Substitutions in a minibinder against a bacterial YdhG-like protein

The target is a bacterial YdhG-like domain-containing protein: MGAGGMTKTETVATYIAGFPPKVQTLLKKVRSAVRKAAPKAEEGISYRIPSNKQSGIVAYFAGLKNHIGFFPPTRDPKLKKLAAKFAGPKGKLKFPFDLPIPYGLIAKLVKAQVKANQSRLAAKRKPKNSLINISIVDYK

The starting minibinder is: QKIEDFLDLLRFFALSDEEDQREMFEDLREELREILREEGEEDFRRRLERLLEESDESEAKREEMKEVFKKLLKEEQ

In silico complex, binder last:
Amino acid sequence: MGAGGMTKTETVATYIAGFPPKVQTLLKKVRSAVRKAAPKAEEGISYRIPSNKQSGIVAYFAGLKNHIGFFPPTRDPKLKKLAAKFAGPKGKLKFPFDLPIPYGLIAKLVKAQVKANQSRLAAKRKPKNSLINISIVDYK
Amino acid sequence: QKIEDFLDLLRFFALSDEEDQREMFEDLREELREILREEGEEDFRRRLERLLEESDESEAKREEMKEVFKKLLKEEQ
């Protein structure tokens, strides 16, 4: 375990180590699925929970009382249907410790989020020529 | 960036049920206090409110997130 107080860097490994052994195993498998699905994402701790970021958030996950919480939910309609049985009443995904964790679905959610982030970044970089086209249309 | 990450976690919190919110609240509050100490409360608040208004969130969700943010800022408790 790290020492040195204020110079200590929080890591996903040290976060996971703070849980009971059975939960550690589940969290390690979720971590692995996320990292494999988004190998270029930067892994770290954001606000005391594991994060993976690639052009924005790709995944947060957390060990909670009886489940793993997972964010963000997807906006992809097909994946939303697949994830629906894991969605809590307000929309956060919940994966109970005592049921099989859907690592394949997690990988799909992560890949979809990477793609969505990249699309959002590309749209932000649109050239000002779109404004010229809008002006032409408005002239009608 | 720190403010966009905070917005994402505010959404994460708002989408959680009450039991999960209770478990997460103090950790999220302490992290916010550390950010505000470093960046200044008034500037961070204005920037966050602007990002919320520019977001794709529904008006109802934006209001819920604003209320959570206000609760996190309370000095008592």

All structures and binding effects described here are computed rather than measured.

The first mutant combines the binder substitutions F6Y, F12Y and D17Y, and its predicted binding outlook is negative. In the starting design, F6 rests against target Y47, F12 sits among target I49, F71 and K92, and D17 forms a salt bridge with target K94. The mutant cannot be placed reliably on the target. Buried hydroxyls or the lost charge could be responsible, but their effects cannot be separated. The starting design remains the current lead.

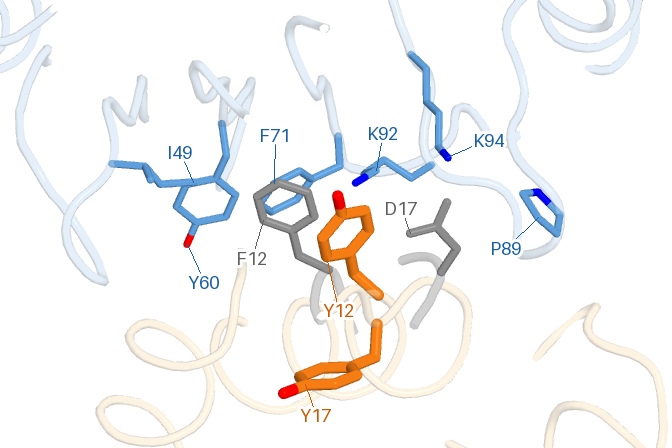
F12Y and D17Y near target I49, F71, K92 and K94, with old side chains in gray, new ones in orange and target residues in blue. The close-ups each come from a single predicted structure, whose polar contacts are dashed; the text counts only contacts that most of the models share.

The binder carrying D20I is predicted to underperform the current lead. D20, on helix 2, touches target L64, hydrogen-bonds to target H67 and pairs with the charge of target K92. Isoleucine can make neither polar interaction, which may explain why no dependable binding mode emerges.

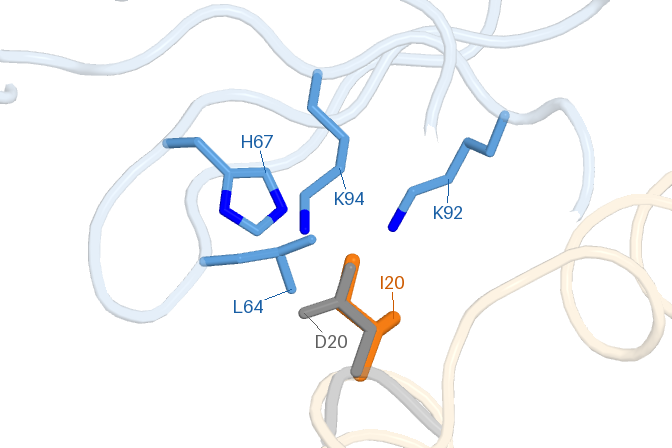
D20I overlaid on the earlier design's pose, with target L64, H67, K92 and K94.

For I35T, the prediction is an improvement on the current lead. I35 lies against target Y47, whereas the threonine hydrogen-bonds to it, suggesting that a small polar group suits this tyrosine. Binder D5 also gains contact with Y47, and binder E23 with target K65. I35T is carried forward.

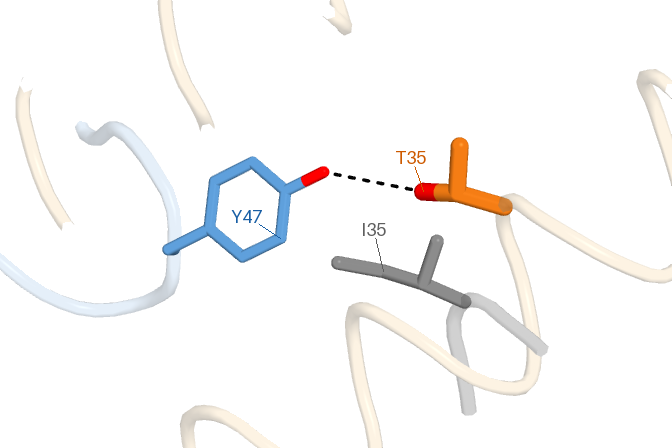
I35T beside target Y47.

With E4N, L15T and D56Y, the computed outlook is neutral, and the lead is unchanged. T15 keeps the leucine's contacts with target F71 and K92, including the backbone hydrogen bond to K92, but no longer reaches target P73. Positions 4 and 56 make no lasting target contact before or after. The binder shifts, losing the hydrogen bond from T35 to target Y47 and the salt bridge from E64 to target K90, without an evident net cost.

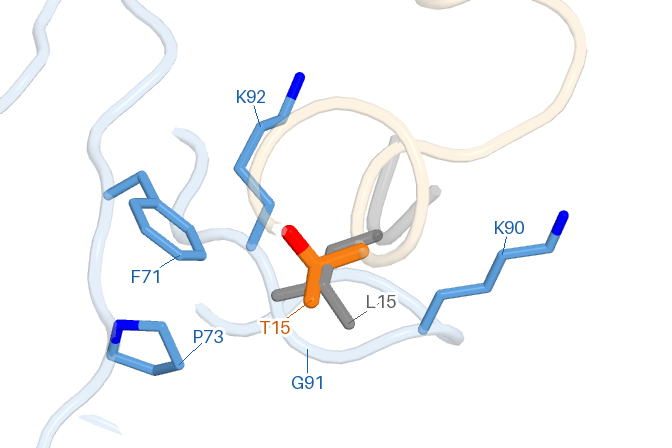
L15T with target F71, P73 and K90 to K92.

The E64F mutant is expected to match the current lead and is not retained. The helix 4 salt bridge to target K90 disappears, and the phenylalanine finds no stable partner on the target. Either that bridge contributes little or a new hydrogen bond from binder D8 to target Y60 offsets it.

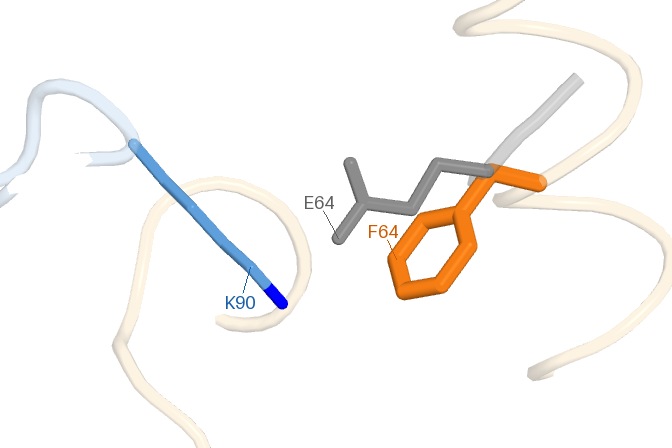
E64F and target K90.

F12M registers as a predicted improvement and enters the lead. The phenylalanine contacts target I49, Y60, F71 and K92, while methionine keeps only I49 and F71, and binder D17 gains contact with target P89. A flexible nonpolar chain may fit this largely hydrophobic patch more easily than a rigid ring, although the contacts alone do not explain the gain.

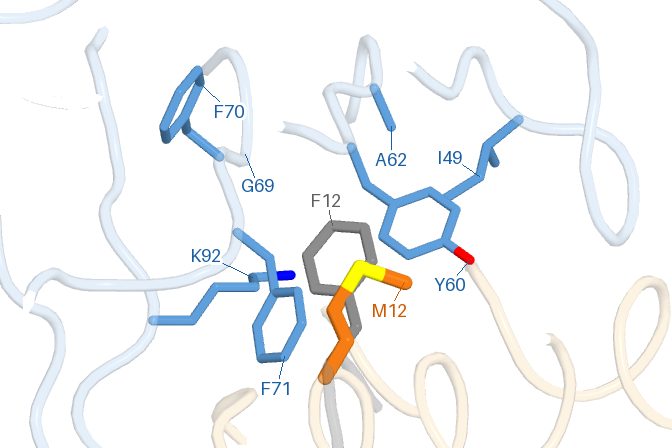
F12M among target residues including I49, Y60, F71 and K92.

The modelled outlook for F6L, L15M and E31G together is positive, and all three are kept. L6 takes over the contact with target Y47. M15 retains target F71, P73 and the backbone hydrogen bond to K92, while its packing moves from target K92 to G91. G31 gives up the glutamate's salt bridge to target R48 and most of its contact with Y47 and R48, and binder K2 gains a backbone hydrogen bond to Y47. No single substitution can be credited, but the E31 bridge appears dispensable in this combination.

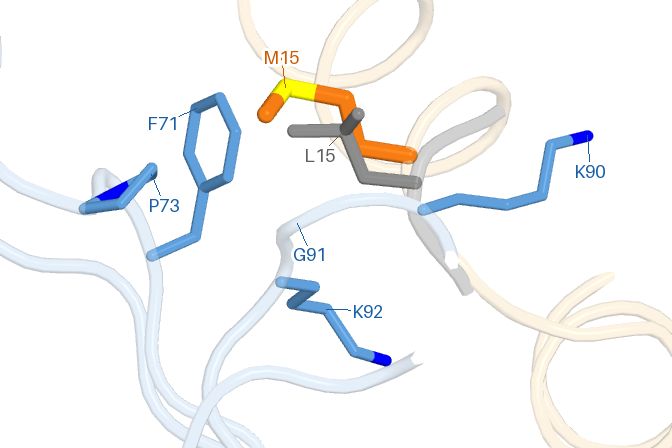
L15M with target F71, P73 and K90 to K92.

Carrying D27K, the binder is predicted to perform about as well as the current lead, which keeps D27. The aspartate lies against target R48, whereas the lysine only grazes target Y47 and R48. Reversing a charge near arginine could be costly, but so loose an approach may limit repulsion.

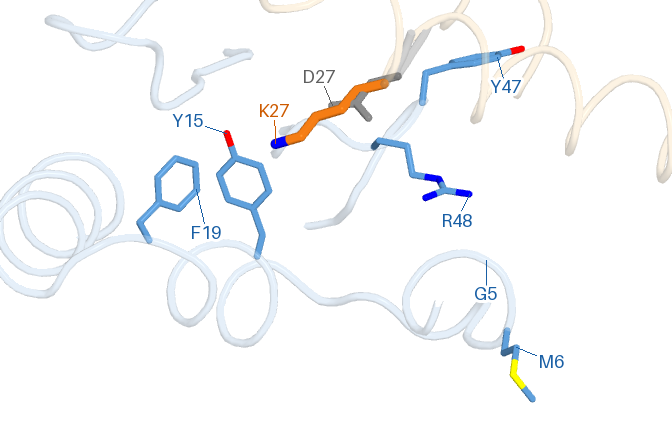
D27K with target residues including Y47 and R48.

K2Q, M12Y and E34D give a computed regression and are discarded. Q2 preserves the backbone hydrogen bond to target Y47, and Y12 touches target F71 and K92 as M12 does in this lead. The shorter D34 loses the salt bridge that E34 makes with target R48, and binder S16 loses its hydrogen bond to K92. Either loss could matter, as could the bulk of the tyrosine.

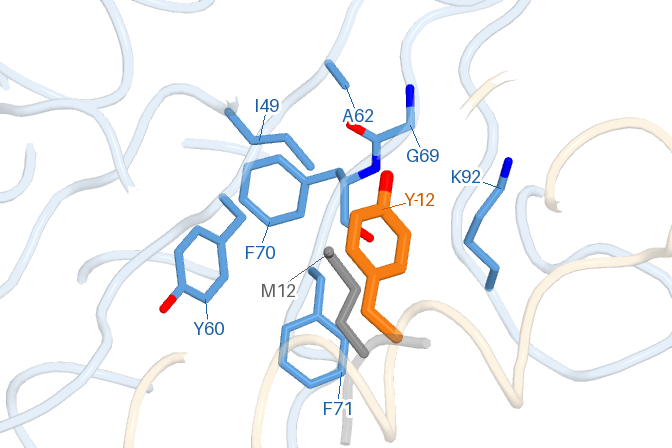
M12Y among target residues including I49, Y60, F71 and K92.

For L9A, A14V and L48F, the predicted outlook is positive, making this mutant the current lead. L9 spans target S46, Y47 and Y60, while alanine reaches only Y47. Position 14 goes from brushing target K90 to forming a backbone hydrogen bond with it, and position 48, on helix 3, has no persistent target contact in either form. Helix 1 may settle more favorably, though the individual contributions are unresolved.

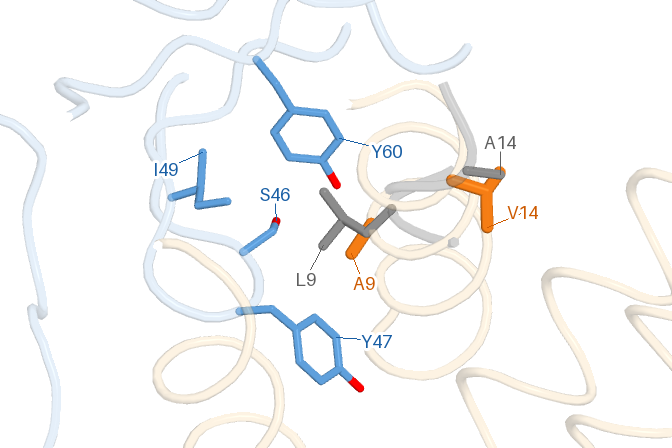
L9A and A14V, with target S46, Y47, I49 and Y60.

The mutant bearing L28Y and L32R is predicted to fall far short of the current lead and is dropped. Both helix 2 leucines lie against target Y47. Y28 maintains that contact, but R32 scarcely does, and Y47 also loses its backbone hydrogen bond with binder K2 and its packing with binder D5. Added bulk and charge plausibly disrupt the cluster around this tyrosine, and a new salt bridge from binder D56 to target R75 does not compensate.

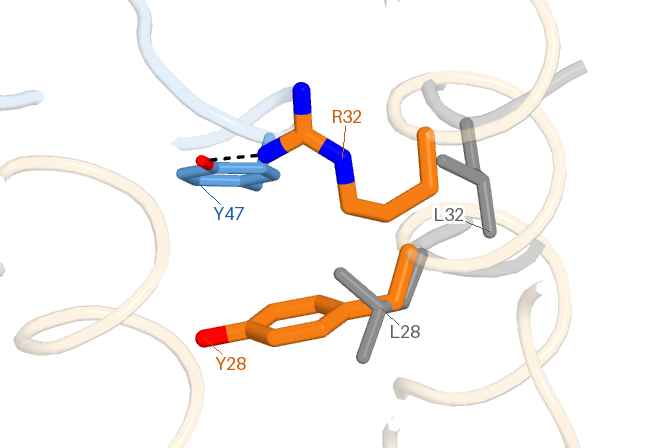
L28Y and L32R around target Y47.

E34D alone yields essentially no change in predicted binding and is not adopted. In this lead E34 contacts target K8, while the aspartate only skims target R48. This hints that E34D was not the main liability alongside K2Q and M12Y, although the glutamate had a different partner then.

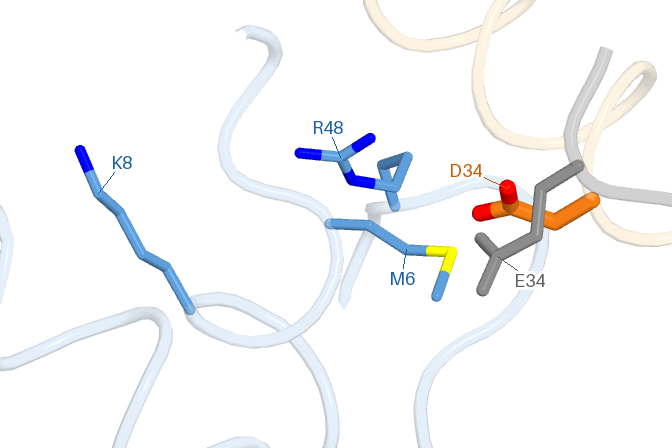
E34D with target M6, K8 and R48.

The computed outlook for M12T, M24H and E34R is strongly negative, so the lead stands. T12 keeps target F71 but loses the methionine's reach to target I49 and Y60. H24 contacts target L64, which M24 hardly meets, and R34 brings a positive charge close to target R48. Binder E23 also loses its packing and hydrogen bond with target K65. An underfilled hydrophobic patch and charge repulsion are both plausible causes.

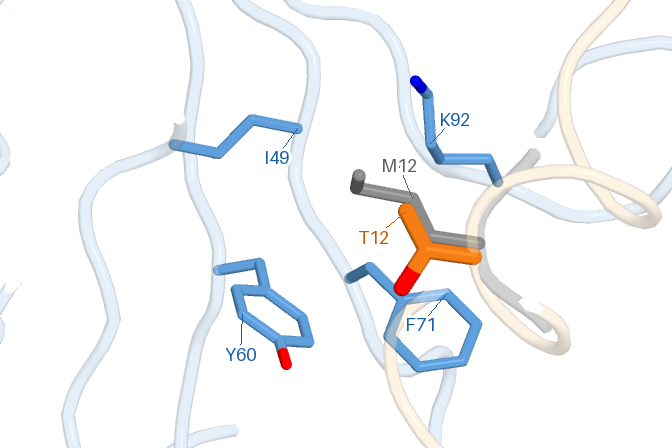
M12T with target I49, Y60, F71 and K92.

A binder with D8N, T35L and F44L is expected to underperform the current lead and is set aside. N8 contacts target I57 and Y60 just as D8 does. Position 35 is marginal to target Y47 with either side chain, and L44, on helix 3, loses the phenylalanine's faint contact with it. The backbone hydrogen bond between binder K2 and Y47 disappears, but the contacts otherwise offer little explanation.

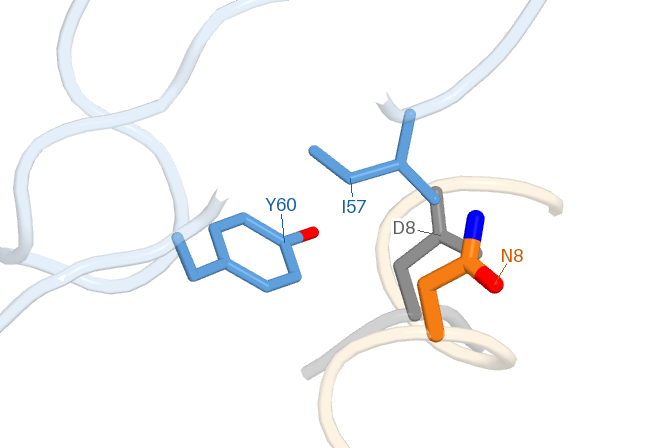
D8N beside target I57 and Y60.

R11K, M24L, L28I and E30A amount to a predicted improvement, and all four are carried forward. K11 stays against target F71, as the arginine did. Glancing contacts become firm packing for L24 on target L64 and A30 on target R48, while I28 draws back from target Y47. Binder D8 loses target Y60, and binder M12 loses target I49. Closer seating of parts of helix 2 may outweigh these losses, but no substitution is tested alone.

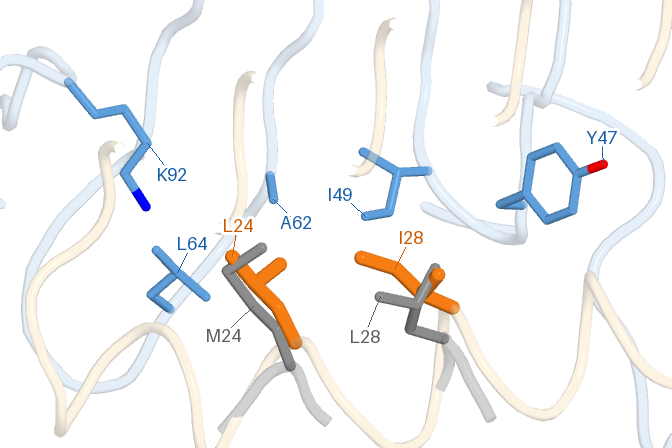
M24L and L28I with target Y47, I49, A62, L64 and K92.

With D8I and E23I, the modelled outlook is positive, and both join the lead. D8 touches only target I57, whereas I8 extends to target Y60 and F71 as well. I23 keeps the packing against target L64 and K65 but cannot make the glutamate's hydrogen bond to the K65 backbone. Elsewhere, binder D5 gains a hydrogen bond to target S46, D27 gains target I49, and A9 loses target Y47. The pair probably helps by putting nonpolar groups in place of carboxylates against hydrophobic surface.

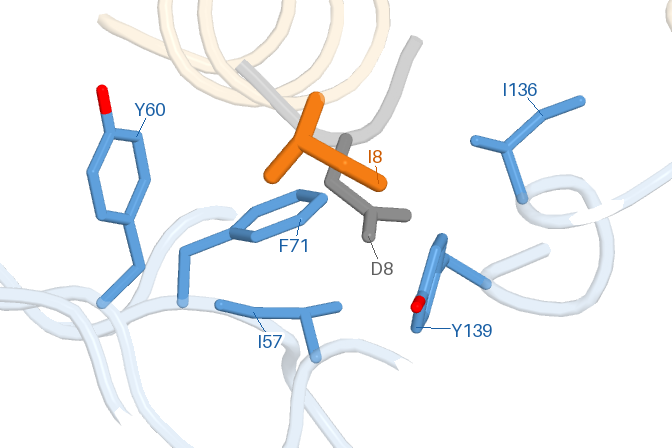
D8I with target I57, Y60, F71, I136 and Y139.

The mutant carrying L24K and E54R is predicted to bind far less well than the current lead and is rejected. K24 keeps target L64 and adds target I49, but its charge sits near that of target K92, a likely source of repulsion. Binder M15 loses its packing with K92, D27 loses I49, and A9 trades target Y60 for Y47. Position 54 has no consistent target contact either way, which points toward L24K without isolating it.

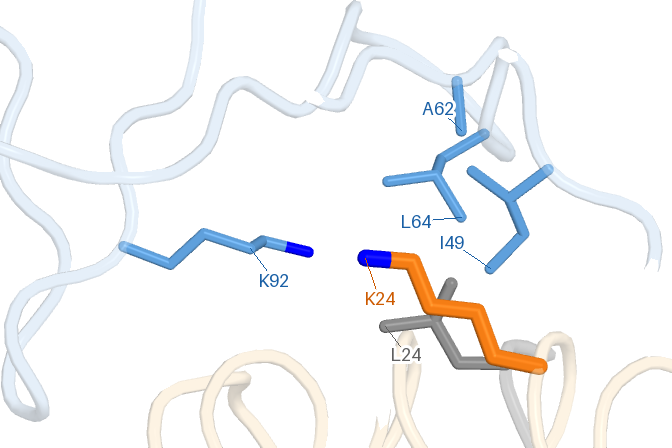
L24K with target I49, A62, L64 and K92.

M15E comes out as a computed regression, so methionine stays. M15 lies against target F71, P73, G91 and K92, while glutamate retains only F71 and the backbone hydrogen bond to K92. Binder A9 regains target Y47. Because threonine was tolerated here in an earlier combination despite reduced packing, the charge may matter as much as the lost contacts.

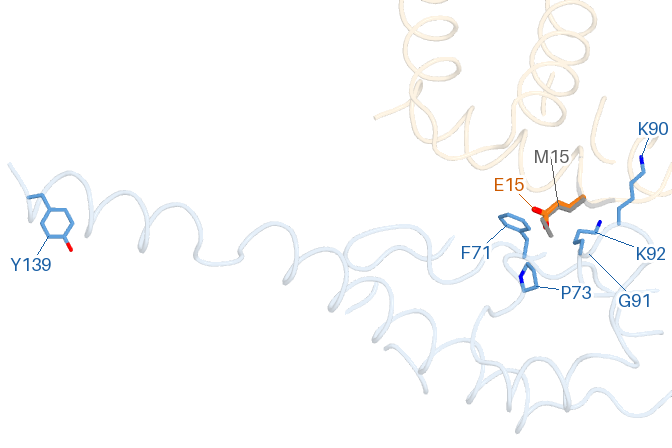
M15E with target F71, P73, K90 to K92 and Y139.

The predicted outlook for A30G is neutral, and the lead keeps alanine. Removing the methyl group leaves only a slight contact with target R48, and binder D5 loses its hydrogen bond to target S46. Neither interaction appears essential.

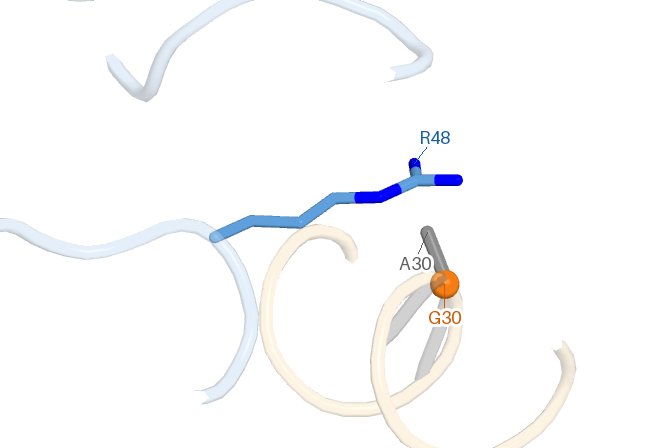
A30G beside target R48.

The best design overall is the lead established by D8I and E23I, which also carries F6L, L9A, R11K, F12M, A14V, L15M, M24L, L28I, E30A, E31G, I35T and L48F. Its interface is modelled with confidence, and it is predicted to bind far better than the starting design.

Its sequence is: QKIEDLLIALKMFVMSDEEDQRILFEDIRAGLRETLREEGEEDFRRRFERLLEESDESEAKREEMKEVFKKLLKEEQ

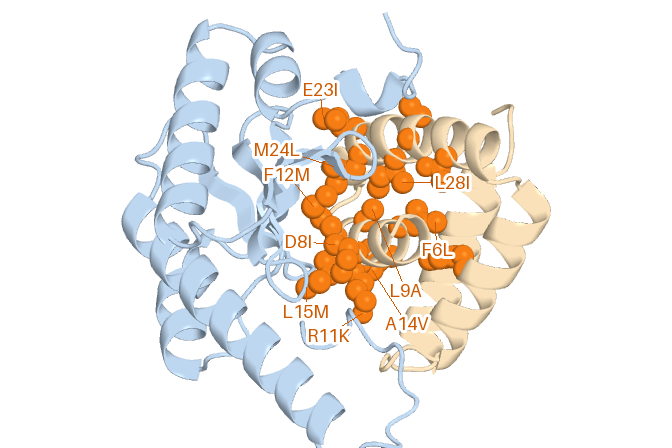
The final complex, with the target in pale blue, the binder in pale orange and side chains that differ from the start as orange spheres.

The predictions favor a binder whose helix 1 presents nonpolar side chains to target I57, Y60, F71 and P73, with isoleucine at position 8 and methionines at 12 and 15. Of these, only M12 is shown to be an improvement on its own. On helix 2, they favor aliphatic I23 and L24 against target L64, while binder L6 and L32 cover target Y47 alongside the K2 backbone hydrogen bond. Threonine is preferred to isoleucine at position 35, although its hydrogen bond does not persist.

The favored polar contacts center on target K92, which engages the binder's backbone at position 15 as well as S16 and D20, the latter also hydrogen-bonding to target H67. Acidic binder residues D5, D17, E19 and E34 pair with target K53, K94, K65 and R48, respectively, whereas the bridges from E31 and E64 appear expendable. The predictions disfavor replacing D20 with isoleucine or placing a carboxylate at position 15. On the less direct evidence of combined substitutions, they also argue against tyrosine or threonine at 12, added bulk and charge at 28 and 32, and positive charges at 24 or 34 close to target K92 or R48.